Engineer: R225 stands out at this site: a positively charged arginine on a helix of the target, close to where the helix gives way to a loop and then the strand S236-I237-N238. The target is type III pantothenate kinase from a Spirochaetota bacterium, an enzyme that starts coenzyme A synthesis. The binder is a nanobody, and both chains are numbered sequentially.

Target: MILTVDVGNSNIVVGLWNEKGLQHRWRIHTVIKKTEDEYGTIFKSLLIDEKVEITHITAACLSSVVPPLTGPFTVMLERLVGKRPIVLGPEVYEKLPITVLNPYEIGSDLVADALAAYELAGGAALVVDFGTALTFTAIDGKGVIQGVSIAPGLNTAVLALSRDTAQLPPVDLAIPPAPYGKNTVHAIQAGIVYGYTGLVEYLVEKISQSLGEPLQVIGTGGLCRVISPLTTVFTSINPDLTLYGLKRVAEIVTSTSP

Starting nanobody: EVQLAESGGGLVEPGGSLRLSCAASGRTLSLYIMGWGRQAPGKQRELVATILPSGSTYYVDSVKGRFTISRDNAKNTVYLQMNSLKPEDTAVYYCNAFESENGEFEWRSWGQGTQVTVSS

Predicted starting complex, target first:
Amino acid sequence: MILTVDVGNSNIVVGLWNEKGLQHRWRIHTVIKKTEDEYGTIFKSLLIDEKVEITHITAACLSSVVPPLTGPFTVMLERLVGKRPIVLGPEVYEKLPITVLNPYEIGSDLVADALAAYELAGGAALVVDFGTALTFTAIDGKGVIQGVSIAPGLNTAVLALSRDTAQLPPVDLAIPPAPYGKNTVHAIQAGIVYGYTGLVEYLVEKISQSLGEPLQVIGTGGLCRVISPLTTVFTSINPDLTLYGLKRVAEIVTSTSP
Amino acid sequence: EVQLAESGGGLVEPGGSLRLSCAASGRTLSLYIMGWGRQAPGKQRELVATILPSGSTYYVDSVKGRFTISRDNAKNTVYLQMNSLKPEDTAVYYCNAFESENGEFEWRSWGQGTQVTVSS
Repeated sequence: MILTVDVGNSNIVVGLWNEKGLQHRWRIHTVIKKTEDEYGTIFKSLLIDEKVEITHITAACLSSVVPPLTGPFTVMLERLVGKRPIVLGPEVYEKLPITVLNPYEIGSDLVADALAAYELAGGAALVVDFGTALTFTAIDGKGVIQGVSIAPGLNTAVLALSRDTAQLPPVDLAIPPAPYGKNTVHAIQAGIVYGYTGLVEYLVEKISQSLGEPLQVIGTGGLCRVISPLTTVFTSINPDLTLYGLKRVAEIVTSTSP
Repeated sequence: EVQLAESGGGLVEPGGSLRLSCAASGRTLSLYIMGWGRQAPGKQRELVATILPSGSTYYVDSVKGRFTISRDNAKNTVYLQMNSLKPEDTAVYYCNAFESENGEFEWRSWGQGTQVTVSS
């Protein structure tokens, strides 16, 4: 089995893969101050709860966009699995069947997304990732990551509206009854949900025009479901896209026999 | 894997009505976001109507008040009632199934399409 770990700014997402696909998925909150021992205890507990035999884990792949946690997670995963994890970064990118033009600037999670999307699409792809930020990662039919567009994520946008008022109610991101609201909750929902639907559709259109080739549009991230009923722009939705990319990195790197 | 089959298209005069049907097999539709898209010659496919598992509906402005999407979960079927048809409604209409409530990975499924022609 392959253990995949995506350390993001808000969440750490963990997947366990075998030949049949993703067997277990976990999400925990990112806490920068936790030690490798604290995370090690958490990971052991997650595996024990699902009755996973740790000796069946033959490889681990780590993507971290949180520099203080990269070292602790590398150490923790090595202790857990009994060998050094593959840490996705510039040296590893050279082994992948894609081209990373800015290897020291692009987040490793976006590289994993691009690899996954390129392989799943069998060609040019655009990843729309509804995370803390809303990101658009374009990879062309030759496997070259052409670039990234970044906007505030849906929750980030809601929080930005509420910072200047003490009295805003909690706002769940859901499709409101109309594209305008008769109360504050519906007004915020309308502006964010319908507005971001338009933002996504327009950027997908412009990026598609810029690449000049047919494009598979893959949505990911938990908030993709909020706007997917309002648009046909997504060719598919894959909530596990980043973890699938990390599994593929591990398979490619650990291939010792041609 | 869901398979979708549209029916009910045809030729109609302006102001007329048609009812499109989309029968599904392979999976239970009650868990899916279902919808209708259309594609006129030389244009991109556009959203027409969506119905959620909850029964909530959405319509593009150009058809709002004229078209009604509904589902019959017992028959595993989605309908589009089209009233007050206009020549600009002429297109191939496609049923689609997208994203189950359980969040599993799926490509958006489309039917083969049914032609609707509104004579001018």

What holds the two together at the outset?

Analyst: In the starting model, E99 in the binder's CDR3 forms a salt bridge with R225. F98, F105 and W107, also in CDR3, pack along the strand, and the side chain of R108 hydrogen-bonds to the backbone of T231 and F234 in the loop before it. T50 and L52 in CDR2 cover P229, while the framework residues L47 and W110 rest on T232. All of this is computed: a structure prediction model supplies the poses, and its interface score, not a laboratory assay, decides which design ranks higher. Whether any of these proteins really binds is unknown.

Engineer: The first design makes one substitution in CDR3, E106L. What does it do to binding?

Analyst: E106 only grazes the target's S236 and I237. The prediction is reduced binding, so the template stays as it was. L106 isn't placed with confidence, so the contacts offer no explanation.

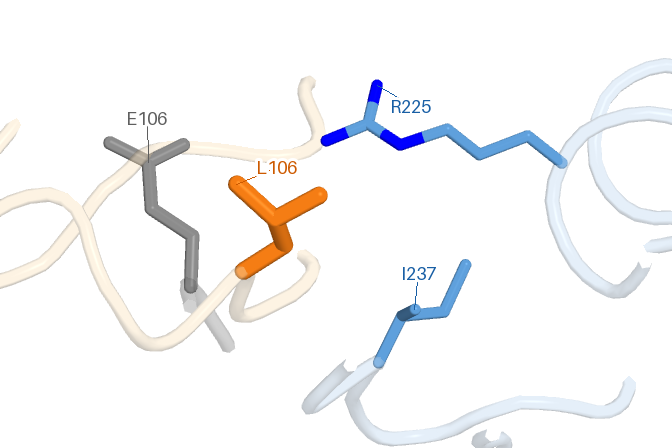
E106L in close-up, with the old side chain in gray, the new one in orange, and the target's R225 and I237 in blue. These views use one predicted model apiece and draw its polar contacts as dashes; the text counts only contacts that most of the models share.

Engineer: One position earlier, F105V trims an aromatic ring to a small branched side chain. Is that favourable?

Analyst: F105 packs against S236 and N238 on the target's strand. F105V is predicted to be unfavourable, and the template keeps its phenylalanine. The model gives no trustworthy position for V105, so the cause stays open.

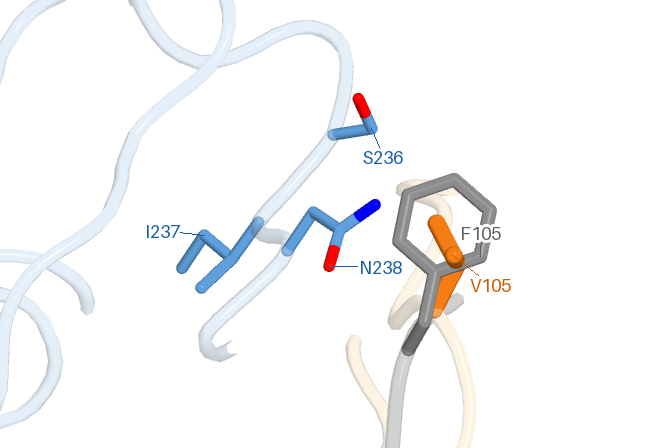
F105V in close-up, beside the target's S236, I237 and N238.

Engineer: Next is R108M, still in CDR3. Which ranks higher, the variant or the template?

Analyst: R108 does several jobs. Its side chain hydrogen-bonds to the backbone of T231 and F234 and packs on T232, and its own backbone pairs with that of T235. The template is predicted to bind more strongly, so R108 stays. M108 has no reliable pose, but methionine is uncharged and can't replace arginine's hydrogen bonds, which probably accounts for the loss.

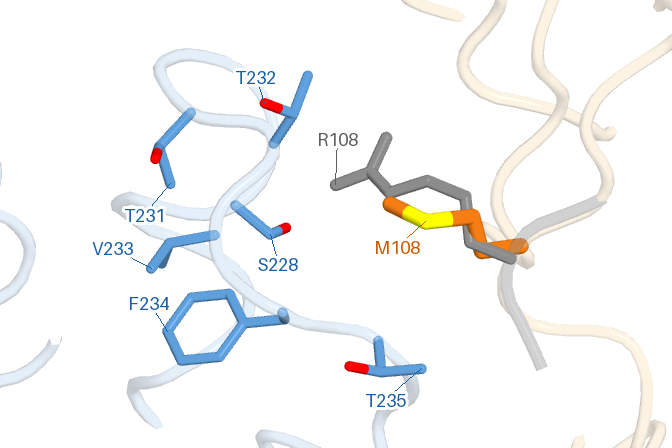
R108M laid onto the earlier design's pose, near the target's S228, T231, T232, V233, F234 and T235.

Engineer: The next design makes two CDR3 substitutions together, E104G and E106L. What is the consequence for binding?

Analyst: E104 has no steady contact with the target, and E106 still only grazes S236 and I237. Enhanced binding is predicted, and both substitutions enter the template. L106 now packs on I237, and the two residues' backbones hydrogen-bond; G104 lies lightly against I237, N238 and P239. An apolar leucine suits an apolar isoleucine better than a charged glutamate does. Yet E106L falls short alone, so the gain seems to need G104 as well. E104G is never tested by itself.

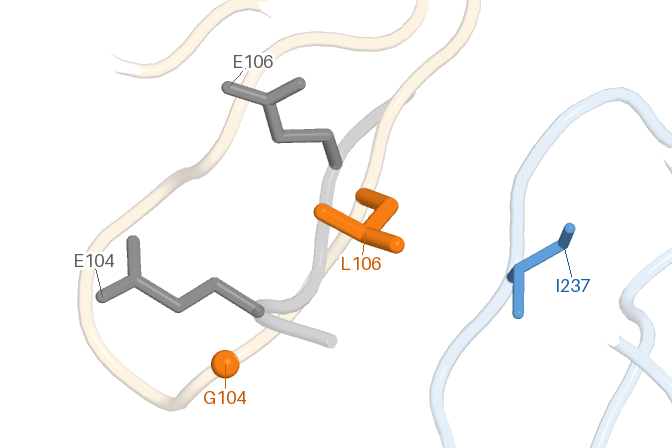
E104G and E106L in close-up, next to the target's I237.

Engineer: With G104 and L106 in place, G103D adds a negative charge at the neighbouring position. Favourable or unfavourable?

Analyst: G103 makes only slight contact with the target's D240. G103D is predicted to be favourable, and D103 joins the template. However, D103 shows no steady contact in this model, so nothing visible at the interface explains the improvement.

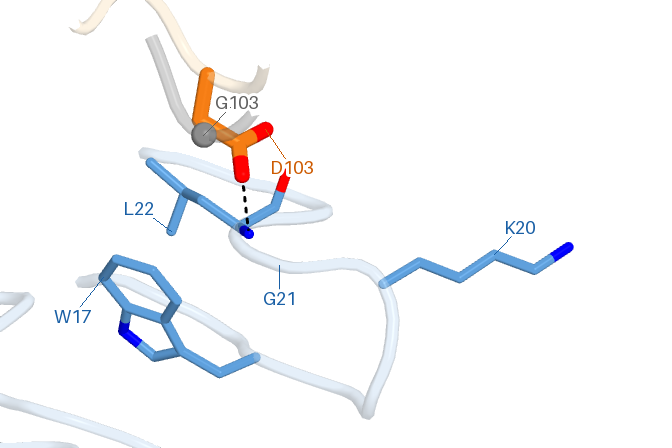
G103D in close-up, with the target's W17, K20, G21 and L22.

Engineer: W107I replaces a large aromatic residue in CDR3 with a smaller aliphatic one. How does it rank against the template?

Analyst: W107 packs on S236 of the target. The variant is predicted to be the stronger binder, and I107 is carried forward. I107 itself does little, lying lightly against T235 and S236, but F105 picks up packing on I237. That may offset what the tryptophan gave up, though the contacts don't settle it.

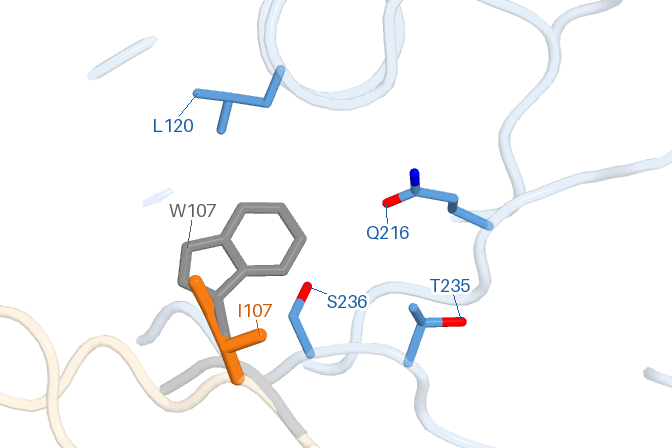
W107I in close-up, near the target's L120, Q216, T235 and S236.

Engineer: Moving to CDR1, I33D puts an acid within reach of R225. What happens to binding?

Analyst: I33 packs on S228 and P229, on the target's helix. Reduced binding is predicted, and I33 remains. D33 comes near R225 without forming a salt bridge, and F105 loses its packing on I237. The likely problem is that apolar contact is given up and no ion pair forms in return.

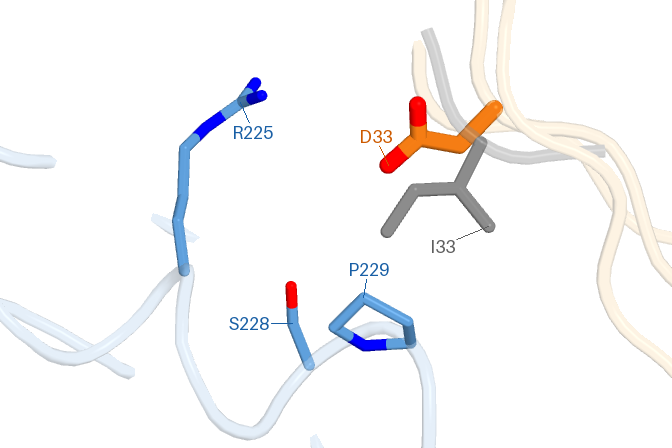
I33D in close-up, with the target's R225, S228 and P229.

Engineer: F105V comes up again, now on a template carrying D103, G104, L106 and I107. Is it favourable here?

Analyst: In this setting F105 packs on S236, I237 and N238. This time the substitution is predicted to be favourable, and V105 enters the template. V105 keeps only N238, but its neighbours gain: L106 packs on R225, and the backbone of G104 hydrogen-bonds to R225. A smaller side chain may leave them room to settle. The same change ranks lower on the starting sequence, so its value depends on the surrounding loop.

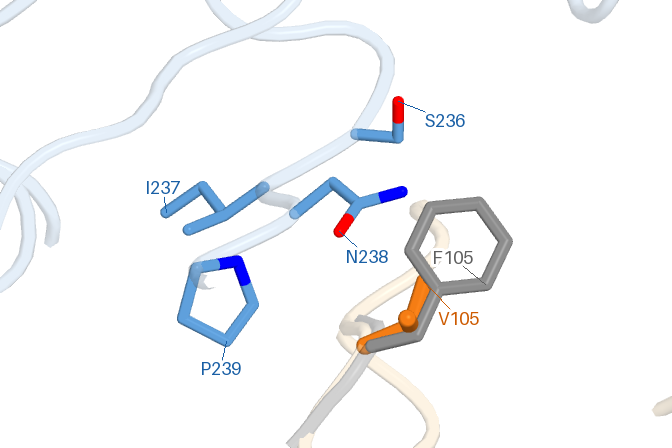
F105V on the later template, beside the target's S236, I237, N238 and P239.

Engineer: Back in CDR1, I33Y offers an aromatic ring with a hydroxyl. Does the variant or the template rank higher?

Analyst: I33 sits on S228 and P229 as before. The template is predicted to bind more strongly, so the isoleucine stays. Y33 packs on the same two residues, and T50 even gains packing on P229, so the listed contacts don't account for the drop.

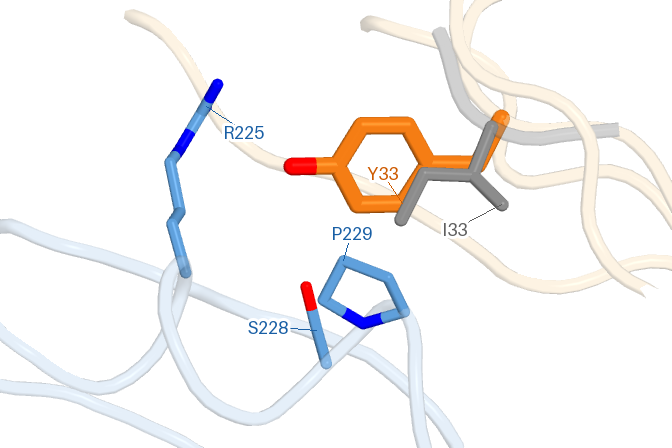
I33Y in close-up, with the target's R225, S228 and P229.

Engineer: Now three substitutions arrive together: Y32M and I33D in CDR1, and T57A in CDR2. What is the effect on binding?

Analyst: Y32 lightly touches R225 and S228, I33 packs on S228 and P229, and T57 has no steady contact. The prediction is enhanced binding, and all three are kept. D33 now forms a salt bridge with R225, and T50 packs on P229, although the backbone hydrogen bond from G104 to R225 disappears. M32 still only brushes R225, and A57 touches nothing steadily. Opposite charges meeting at R225 are a plausible source of the gain. But I33D ranks lower alone on an earlier template, so the credit belongs to the group.

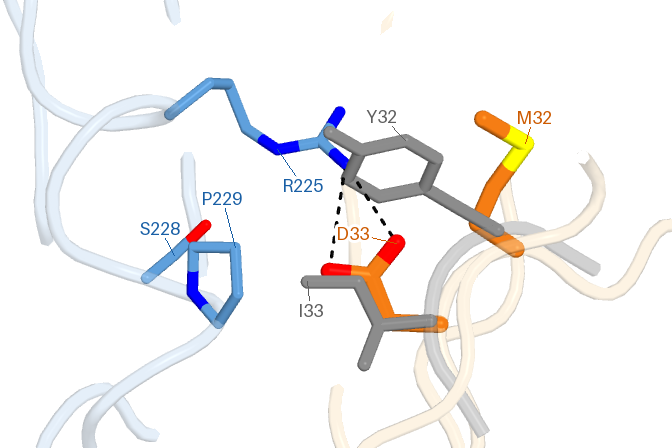
Y32M and I33D in close-up, with the target's R225, S228 and P229.

Engineer: The next design pairs Y58R in CDR2 with D103K in CDR3, bringing in two positive charges. Favourable or not?

Analyst: Y58 packs on I175, P229 and L230, while D103 now lies lightly against G21, L22, P239 and D240. The pair is predicted to be strongly unfavourable, and the template is unchanged. K103 does gain a side-chain hydrogen bond to the backbone of L22. Against that, R58 keeps only I175, the D33 salt bridge with R225 is gone, and T50 loses both its hydrogen bond to P229 and its packing there. Losing tyrosine's aromatic packing probably hurts, but the two substitutions can't be separated.

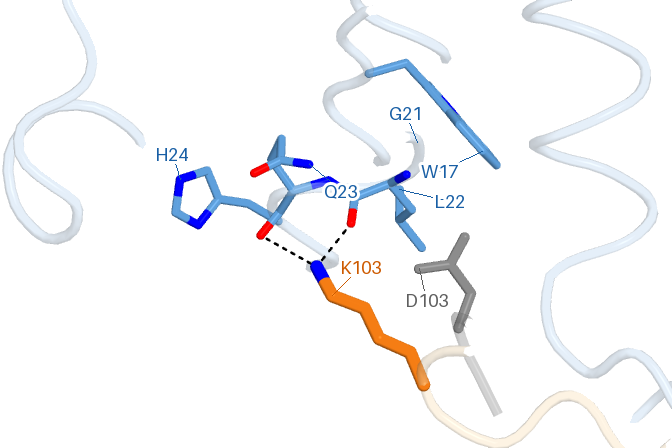
D103K in close-up, with the target's W17, G21, L22, Q23 and H24.

Engineer: F98W enlarges an aromatic side chain in CDR3. How does it compare with the template?

Analyst: F98 packs on I237. The template is predicted to be the stronger binder, so F98 stays. W98 actually touches more, reaching F234, T235, S236 and I237, and R108 adds a hydrogen bond to the backbone of T232. But the D33 salt bridge with R225 is lost, which may outweigh those gains.

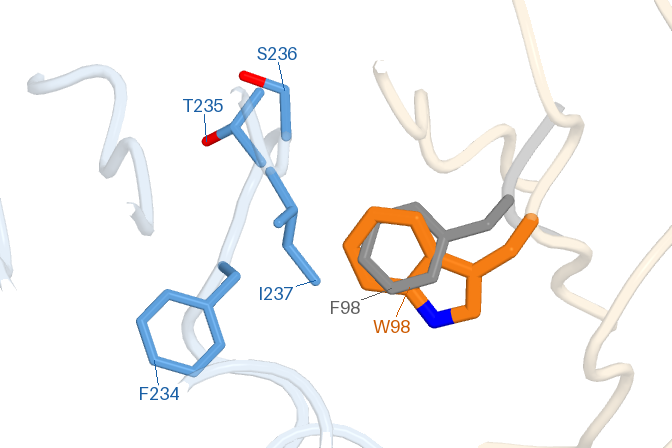
F98W in close-up, with the target's F234, T235, S236 and I237.

Engineer: Another pair: D33G in CDR1 and D103N in CDR3, each removing a negative charge. What does that do to binding?

Analyst: D33 holds the salt bridge with R225, and D103 makes slight contact with G21, L22, P239 and D240. Greatly reduced binding is predicted, and both aspartates stay in the template. Neither new residue has a dependable pose. Glycine has no charge to offer R225, which is a likely part of the loss, but the share due to D103N is unknown.

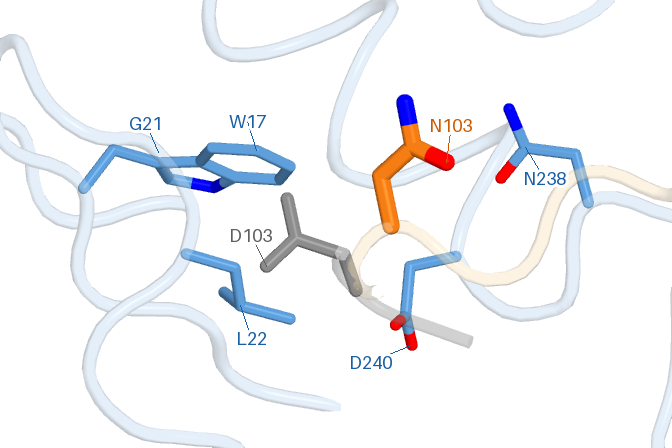
D103N laid onto the earlier design's pose, near the target's W17, G21, L22, N238 and D240.

Engineer: And G104R, which puts a long, positively charged side chain where CDR3 has a glycine?

Analyst: G104 lies lightly against I237 and P239. G104R is predicted to be highly unfavourable, and the glycine is retained. R104 does form a salt bridge with D240 and packs on P239, D240 and R25. It also brings its positive charge close to that of R25, a likely penalty that the new ion pair doesn't make up for.

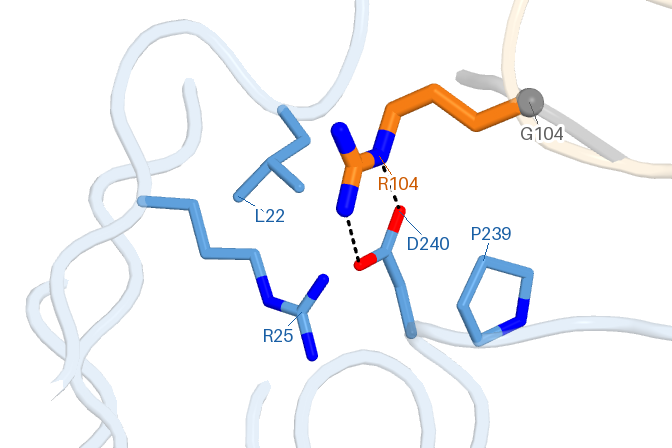
G104R in close-up, with the target's L22, R25, P239 and D240.

Engineer: Which design stands as the overall best?

Analyst: The template that came out of the Y32M, I33D and T57A design. Relative to the start it also carries G103D, E104G, F105V, E106L and W107I, and it is predicted to rank far better.

Best nanobody: EVQLAESGGGLVEPGGSLRLSCAASGRTLSLMDMGWGRQAPGKQRELVATILPSGSAYYVDSVKGRFTISRDNAKNTVYLQMNSLKPEDTAVYYCNAFESENDGVLIRSWGQGTQVTVSS

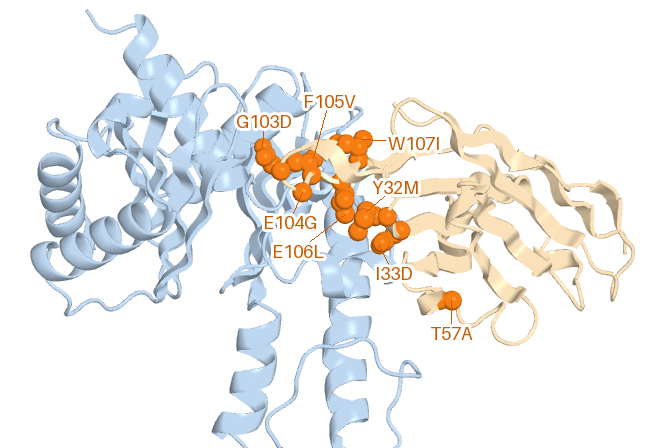
The whole final complex, with the target in pale blue, the binder in pale orange, and the side chains that differ from the start as orange spheres.

Engineer: So what does this target want from a binder?

Analyst: The predictions favor an acid facing R225. D33 fills that role in the final model, though it ranks well only in company with other changes. Around P229, they favor T50 for its hydrogen bond and packing, with L52 and the aromatic Y58 alongside.

R108 should stay, since its side chain holds the loop at T231 and F234 and methionine ranks lower. Along the strand, F98 suits I237 better than a larger tryptophan does. An apolar L106 also fits I237, provided G104 is beside it. V105 and I107 show that smaller side chains can serve in this loop, but valine at 105 helps only once the neighbours have changed.

What the predictions advise against is a bulky positive charge at 104, near R25. They also count against the two pairs that replace D103, with lysine or asparagine, though the partner substitutions may carry much of that blame. Finally, more contacts don't guarantee a better rank: W98, Y33 and R104 all touch the target well and still fall behind.